Researcher: The target is a SUKH superfamily protein: MDIILPGPKPPIRSVRQSGSSPGFEPGSNVVVLAAEASHHATDALVELTPIPSDLTTMYWVIDEISLPDVENGYFIHPASLVADRFREYGTVRIEGEEPALVFASDGGGHLFALAGSGRIWRSTTASWFDQFDLAAATLREFFEGLSRQIGGQL

The starting design is a 78-residue minibinder: MSIEERLAELQERARRTSDPEEKKRYYLEAGDLFFEAIRRGEFDLQLILFYVIFLLGPRDDPEIERRKEEVREELARR

The predicted pose of the binder on its target:
């Protein structure tokens, strides 16, 4: 979010990526940095349902991430959306796994869920109720993969 | 080499090594780079992703945890 106000410079609240895919407007990939409002949303989510500490750590720094130009698109949802989706659908059920909270999606409509075990699972369809496959052993590995995909496009 | 390129190299080296002391050294070096980039206002999307990866790293080393906190405080000032 790029807002220019009279007086002192506002704090930086969003970060854009230069060098987006050909044919797209520069800066379409964006990270929105956490701020007071997003921290309140994270607190509300934590009160609504326990979440893995890795997710809390992530939300301390970022509000949301939107990368429509990376592969088919990757989207890390803000805590408010995660809470809304939890109120509507709860956690997803994955055989042999702790309940998993949906926190991200891709451009194909696949959902990413973070289980209480720390593992990241990816839906095979756009449905919350179909099979999920293991995508990463940890949230850190998930982001390492995403970072490599972005580095490869630069 | 840009800060982003240096961080990408450190991340890859830390991922590949099984030596805890080498991993720790790479994390502390990465922390210094994050601090410098944030202090200068020189950060982009890739840097923030590396920083999230850094925060999600080892949690059982007091020196790394202190460095994470220092970087968090510097980012908050921006």
């Amino acid at each position: 979010m790029d807002i220019i106000l009279p007086g002192p410079k506002p704090p930086i609240r969003s970060v854009r990526q230069s060098g987006s895919s050909p044919g797209f407007e520069p800066g379409s990939n964006v990270v929105v940095l956490a701020a007071e409002a997003s921290h309140h949303a994270t607190d509300a989510l934590v009160e609504l349902t326990p979440i893995p500490s890795d997710l809390t750590t992530m939300y301390w720094v970022i509000d949301e991430i939107s990368l429509p130009d990376v592969e088919n698109g990757y989207f890390i949802h803000p805590a408010s959306l995660v809470a809304d989706r939890f109120r509507e659908y709860g956690t997803v059920r994955i055989e042999g796994e702790e309940p998993a909270l949906v926190f991200a999606s891709d451009g194909g409509g696949h959902l990413f869920a973070l289980a209480g075990s720390g593992r990241i699972w990816r839906s095979t369809t756009a449905s919350w109720f179909d099979q999920f496959d293991l995508a990463a052993a940890t949230l850190r590995e998930f982001f390492e993969g995403l970072s490599r995909q972005i580095g490869g496009q630069l | 080499m840009s800060i982003e390129e240096r961080l990408a190299e450190l991340q890859e080296r830390a991922r590949r090594t099984s030596d805890p002391e080498e991993k720790k050294r790479y994390y502390l070096e990465a922390g210094d780079l994050f601090f410098e980039a944030i202090r200068r206002g020189e950060f982009d999307l890739q840097l923030i992703l590396f920083y999230v990866i850094f925060l999600l790293g080892p949690r059982d080393d007091p020196e790394i945890e202190r460095r994470k906190e220092e970087v968090r405080e510097e980012l908050a000032r921006r």

Where do they meet?

Modeller: The binder's third helix lies along a hydrophobic surface that includes target V31, L33, V61, F143 and I150, bordered by polar D54, R140, E144 and S147. All structures and binding effects here are computed, not measured.

Researcher: Binder I53, in helix 3, rests against target R140, F143 and E144, and R72, in helix 4, against target W60. Does I53L with R72Y raise binding?

Modeller: No, predicted binding falls sharply. L53 keeps those neighbours and adds a backbone hydrogen bond to R140, while Y72 moves to target V61. Either substitution could be responsible.

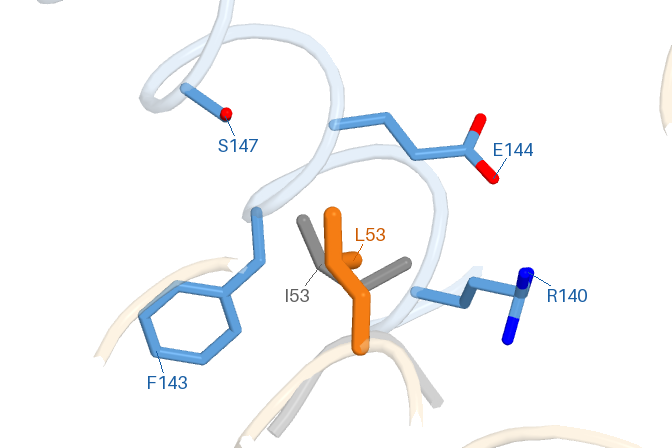
I53L is shown with the old side chain gray, the new one orange, and target R140, F143, E144 and S147 blue. These views use one predicted model apiece and draw its polar contacts as dashes; the text follows the consensus of the predictions, so the two can differ.

Researcher: F50, in helix 3, grazes target S147. Is the F50L variant better, worse or the same?

Modeller: Predicted to be better, so it carries forward. L50 makes no lasting contact, but binder I48 gains target V31, and I53 gains a backbone hydrogen bond to target R140. Less bulk may let the helix settle.

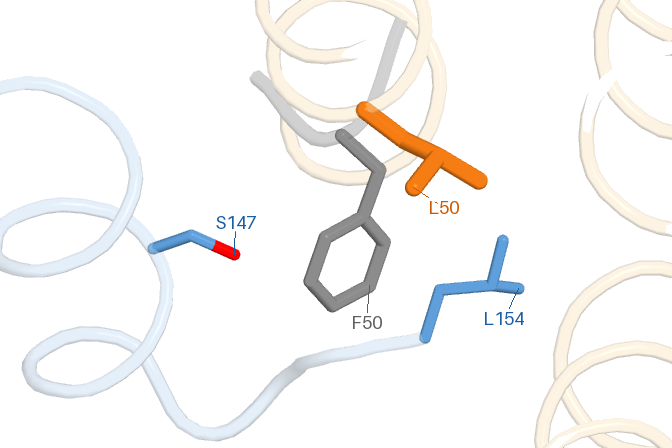
F50L is shown beside target S147 and L154.

Researcher: I53 holds that bond and its packing, while A76, in helix 4, brushes target E36 and H39. How does I53F with A76L alter recognition?

Modeller: Predicted recognition worsens greatly. The binder shifts, F53 loses target F143, and binder Q46 loses its hydrogen bonds to target S147. L76 makes only glancing contacts. The ring may be too bulky, though its effect isn't isolated.

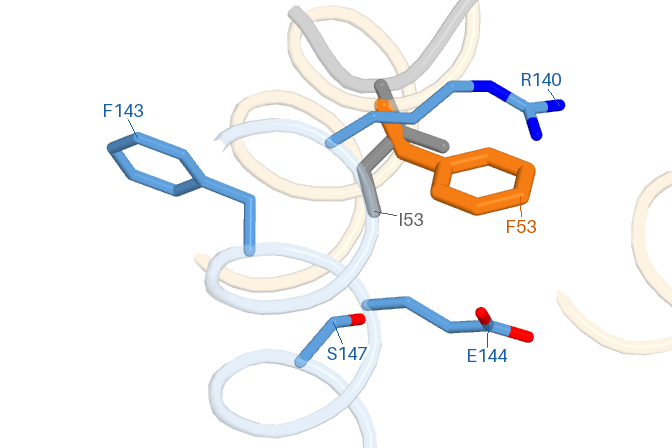
I53F is shown with target R140, F143, E144 and S147.

Researcher: F34, in helix 2, skims target V61, and L75, in helix 4, meets target A34 and V61. Is F34G with L75F stronger or weaker?

Modeller: Weaker, as modelled, although F75 contacts target W60 and V61 and makes a backbone hydrogen bond to H39. Glycine may destabilise helix 2.

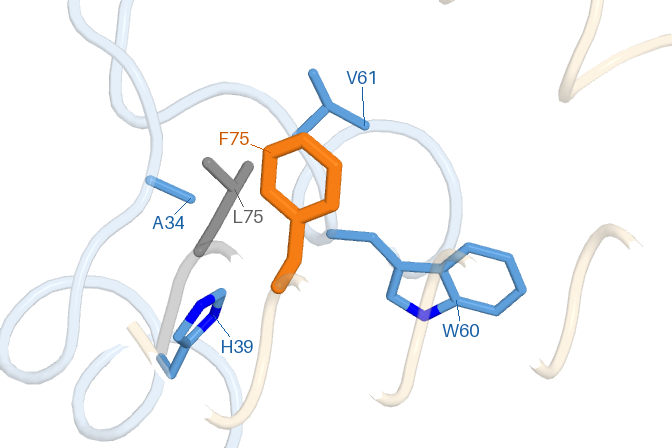
L75F is shown with target A34, H39, W60 and V61.

Researcher: In the binder's loops, D44 has no stable contact and R78 just reaches target P11. Does D44L with R78Q favour complex formation?

Modeller: Formation is predicted to be strongly disfavoured. L44 picks up target P6, and Q78 has no regular partner. These contacts don't explain so large a loss.

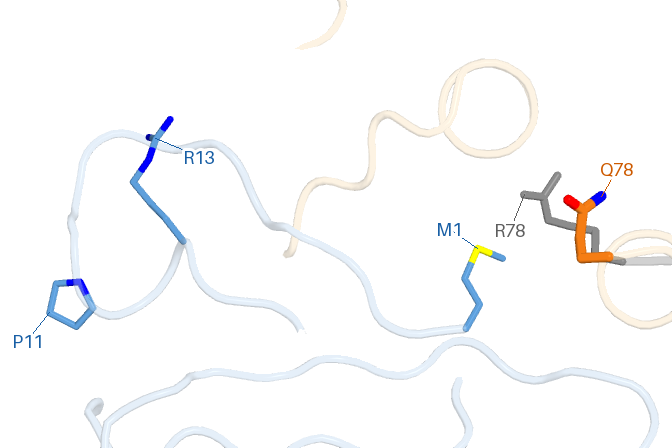
R78Q is shown with target M1, P11 and R13.

Researcher: In helix 3, L49 sits against target F143, L146 and S147, while Y51 now lacks a consistent contact. Will L49I with Y51L bind worse?

Modeller: No, it is predicted to bind better, and becomes the best design so far. The binder repositions, with I49 on target F143, S147 and I150, and L51 on V61. Together they may fit this hydrophobic surface more closely.

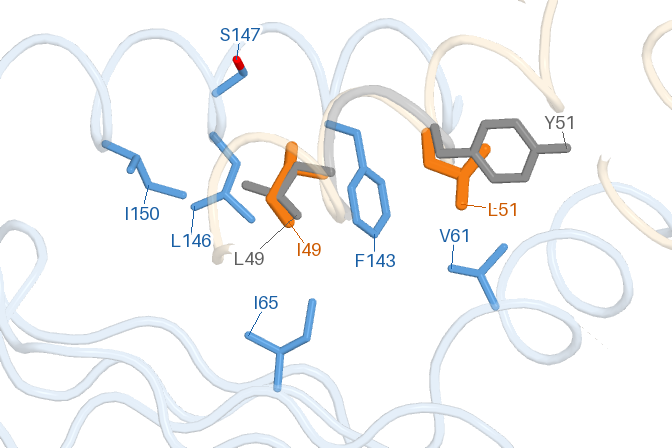
L49I and Y51L are shown with target V61, F143, L146, S147 and I150.

Researcher: I49 has those contacts, and L56, further along, touches target D54, T57, L139 and R140. Say whether I49P with L56F raises binding.

Modeller: It lowers predicted binding. In an altered pose, P49 keeps only target S147, and F56 gains F143 but loses D54 and T57. Proline may distort the helix, though the ring could contribute.

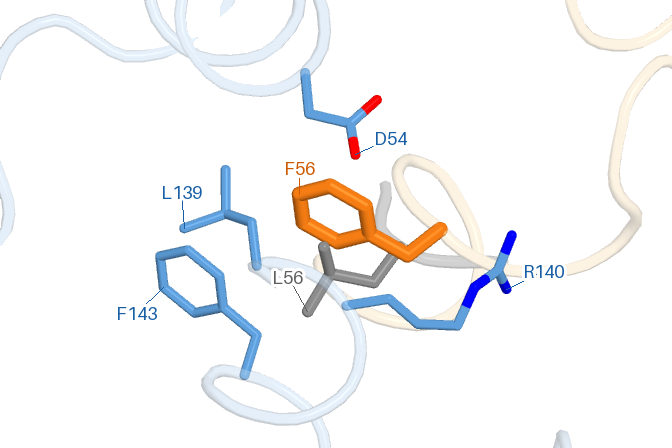
L56F is shown near target D54, L139, R140 and F143, with the old binder overlaid on the new pose.

Researcher: In helix 3, L45 contacts target V31, L67 and I150, and V52 contacts target V61 and F143. Is L45A with V52A better, worse or the same?

Modeller: Far worse, by prediction. The binder moves, A45 meets target I12 instead, and A52 scarcely reaches I62. Alanines are probably too small to fill this surface.

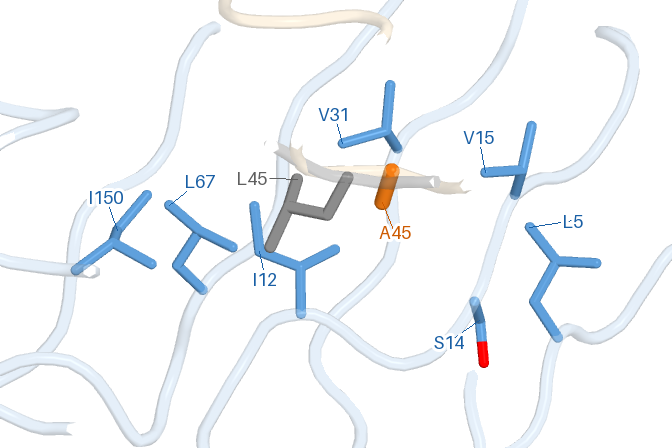
L45A is shown with target I12, V15, V31, L67 and I150.

Researcher: Starting from those same L45 contacts, how does L45I alter recognition?

Modeller: Predicted recognition is essentially unchanged. I45 keeps target V31 and L67, loses I150, and adds neighbours including V15 and Q17, with a backbone hydrogen bond to Q17. Either large aliphatic residue seems adequate.

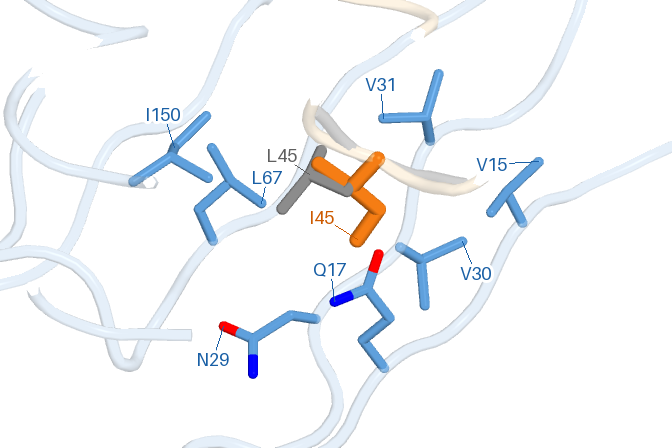
L45I is shown with target V15, Q17, V31, L67 and I150.

Researcher: I53 still lies against target R140, F143 and E144. Is I53L alone stronger or weaker than the best design so far?

Modeller: Much weaker in the prediction. The pose changes, yet L53 has the same partners, so contacts alone don't explain it. Isoleucine's branching near the backbone may help seat the helix.

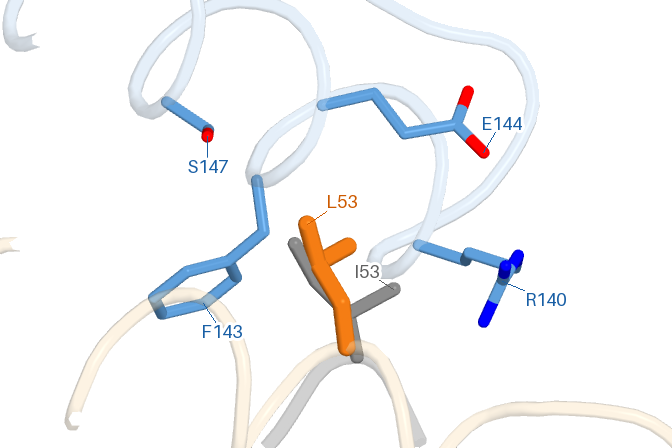
I53L is shown with target R140, F143, E144 and S147.

Researcher: L51 leans on target V61. Does L51A favour or disfavour complex formation?

Modeller: Neither, as computed. A51 and binder V52 lose target V61, but binder L55 and R72 take it up, perhaps compensating. L51 stays.

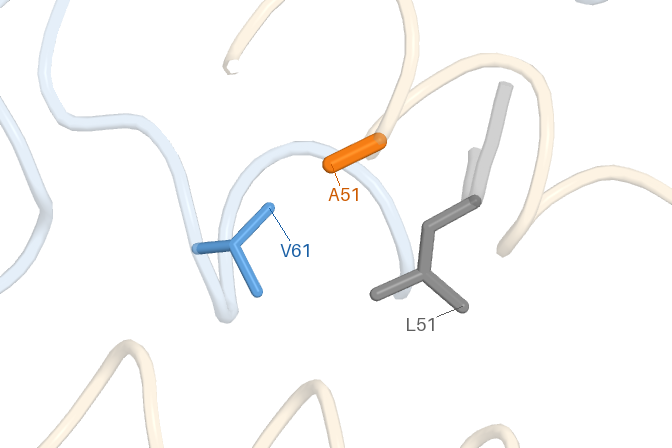
L51A is shown beside target V61.

Researcher: Q46, in helix 3, hydrogen-bonds to the side chain and backbone of target S147, and L75 touches target V61. Will Q46R with L75F bind worse?

Modeller: No, predicted binding improves, and both carry forward. R46 keeps those bonds and reaches target I150 and G151, while F75 spans L33 and V61. Binder R15 gains a salt bridge to target E144, and binder R78 engages target L33 and A34. Broader packing may help, but neither substitution earns sole credit.

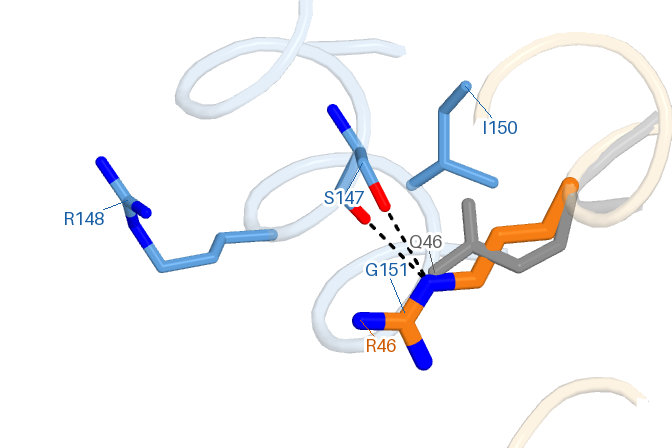
Q46R is shown with target S147, R148, I150 and G151.

Researcher: L45 now touches target Q17, N29, V30, V31, L67 and I150, and A76 grazes target W60. Does L45I with A76R raise binding?

Modeller: No, predicted binding is flat, so neither is kept. I45 again reaches target V15, and R76 rests on W60, but binder R15 loses its salt bridge. These changes may cancel.

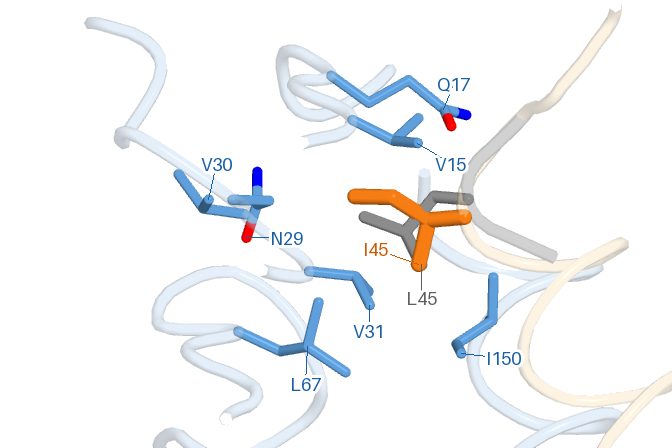
L45I is shown among target V15, Q17, N29, V30 and V31.

Researcher: With L45 placed as before, pair L45I with R66E, at a helix 4 position lacking steady contact. Better, worse or the same?

Modeller: About the same predicted binding, and neither is kept. I45 repeats its contacts, and E66 remains unengaged, which probably explains the small effect.

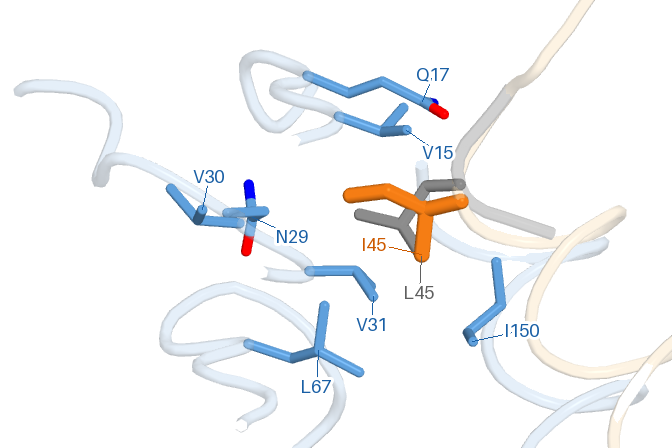
L45I is shown near target V15, Q17, V31, L67 and I150.

Researcher: D44 now brushes target V15, and R46 bonds to target S147. How does D44L with R46V alter recognition?

Modeller: Predicted recognition worsens greatly, and no reliable pose emerges, so the new contacts are unknown. Valine's side chain cannot hydrogen-bond, but D44L also appears in an earlier poor variant, so either may matter.

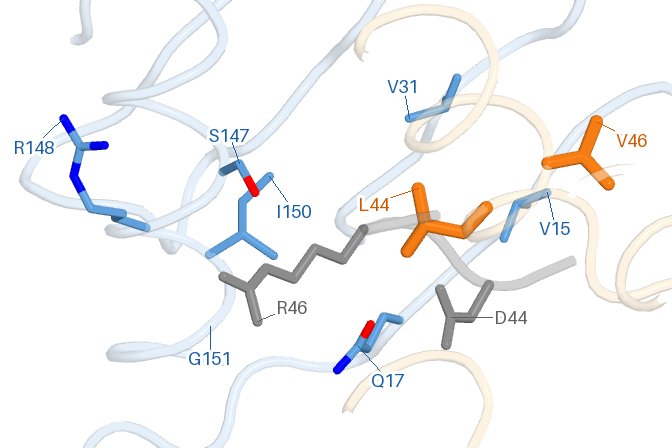
D44L and R46V are overlaid on the earlier design's pose, near target V15, S147, I150 and G151.

Researcher: E12, in helix 1, forms a salt bridge with target R148, and L50 skims target S147. Is E12A with L50M stronger or weaker?

Modeller: Predicted to be on par, so neither stays. A12 loses the bridge, and M50 still only skims S147, suggesting that the bridge is dispensable.

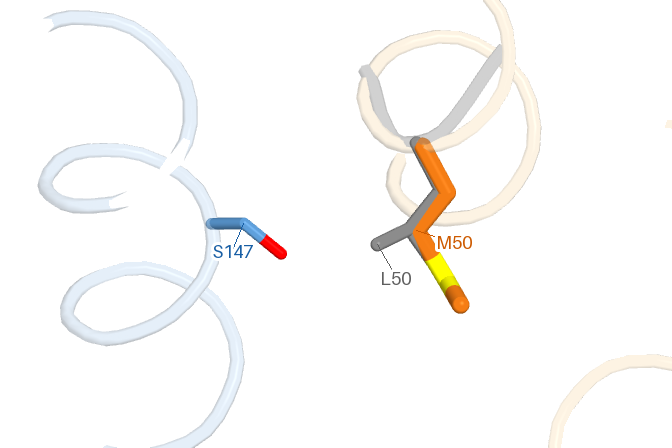
L50M is shown beside target S147.

Researcher: R15, in helix 1, pairs with target E144 near the like-charged R148. Binder loop residue R59 bonds to target S53 and D54. Does R15K with R59K favour complex formation?

Modeller: Predicted formation is about unchanged, and the arginines stay. Both lysines retain the salt bridges, though the S53 hydrogen bond goes. Positive charge seems sufficient.

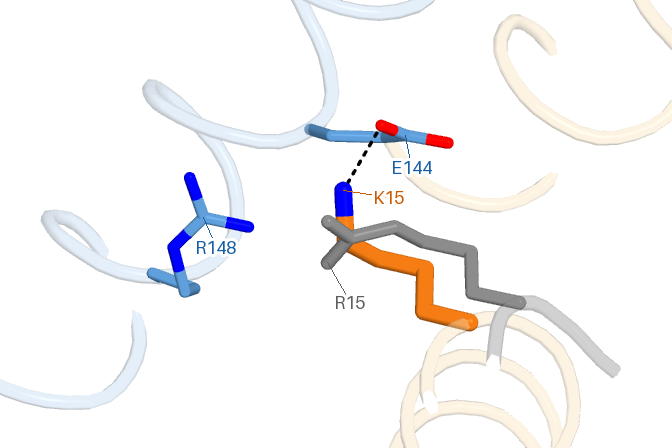
R15K is shown with target E144 and R148.

Researcher: Which design is best overall?

Modeller: The one carrying Q46R, L49I, F50L, Y51L and L75F, predicted to bind far better than the start, with a confidently modelled interface: MSIEERLAELQERARRTSDPEEKKRYYLEAGDLFFEAIRRGEFDLRLIILLVIFLLGPRDDPEIERRKEEVREEFARR

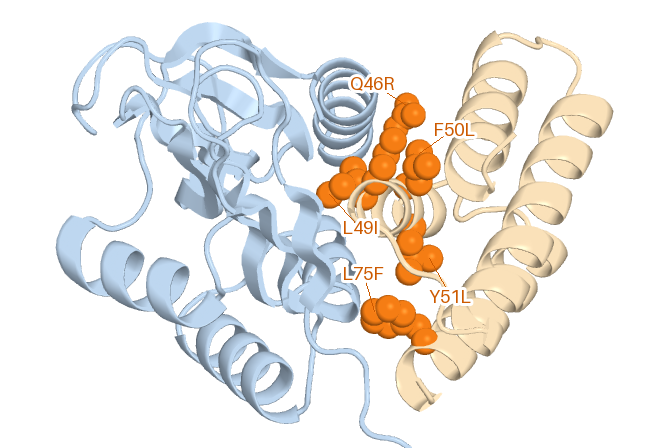
The final complex shows the target in pale blue, the binder in pale orange and the substituted side chains as orange spheres.

Researcher: What does this target want from a binder?

Modeller: The predictions favour an aliphatic face on helix 3: leucine or isoleucine at 45 against target V31 and L67, then binder I49, V52 and I53 around target F143, and binder L56 by target L139. Shape matters at 53, where even leucine fares badly, and at 50 leucine beats phenylalanine.

At the edges, they favour binder R46 bonding to target S147, together with binder F75 over target L33 and V61. Arginine or lysine at 15 and 59 suits target E144 and D54, and position 51 tolerates alanine.

From paired substitutions, they caution against shrinking 45 and 52 together, proline at 49, phenylalanine at 53, glycine at 34 and leucine at 44.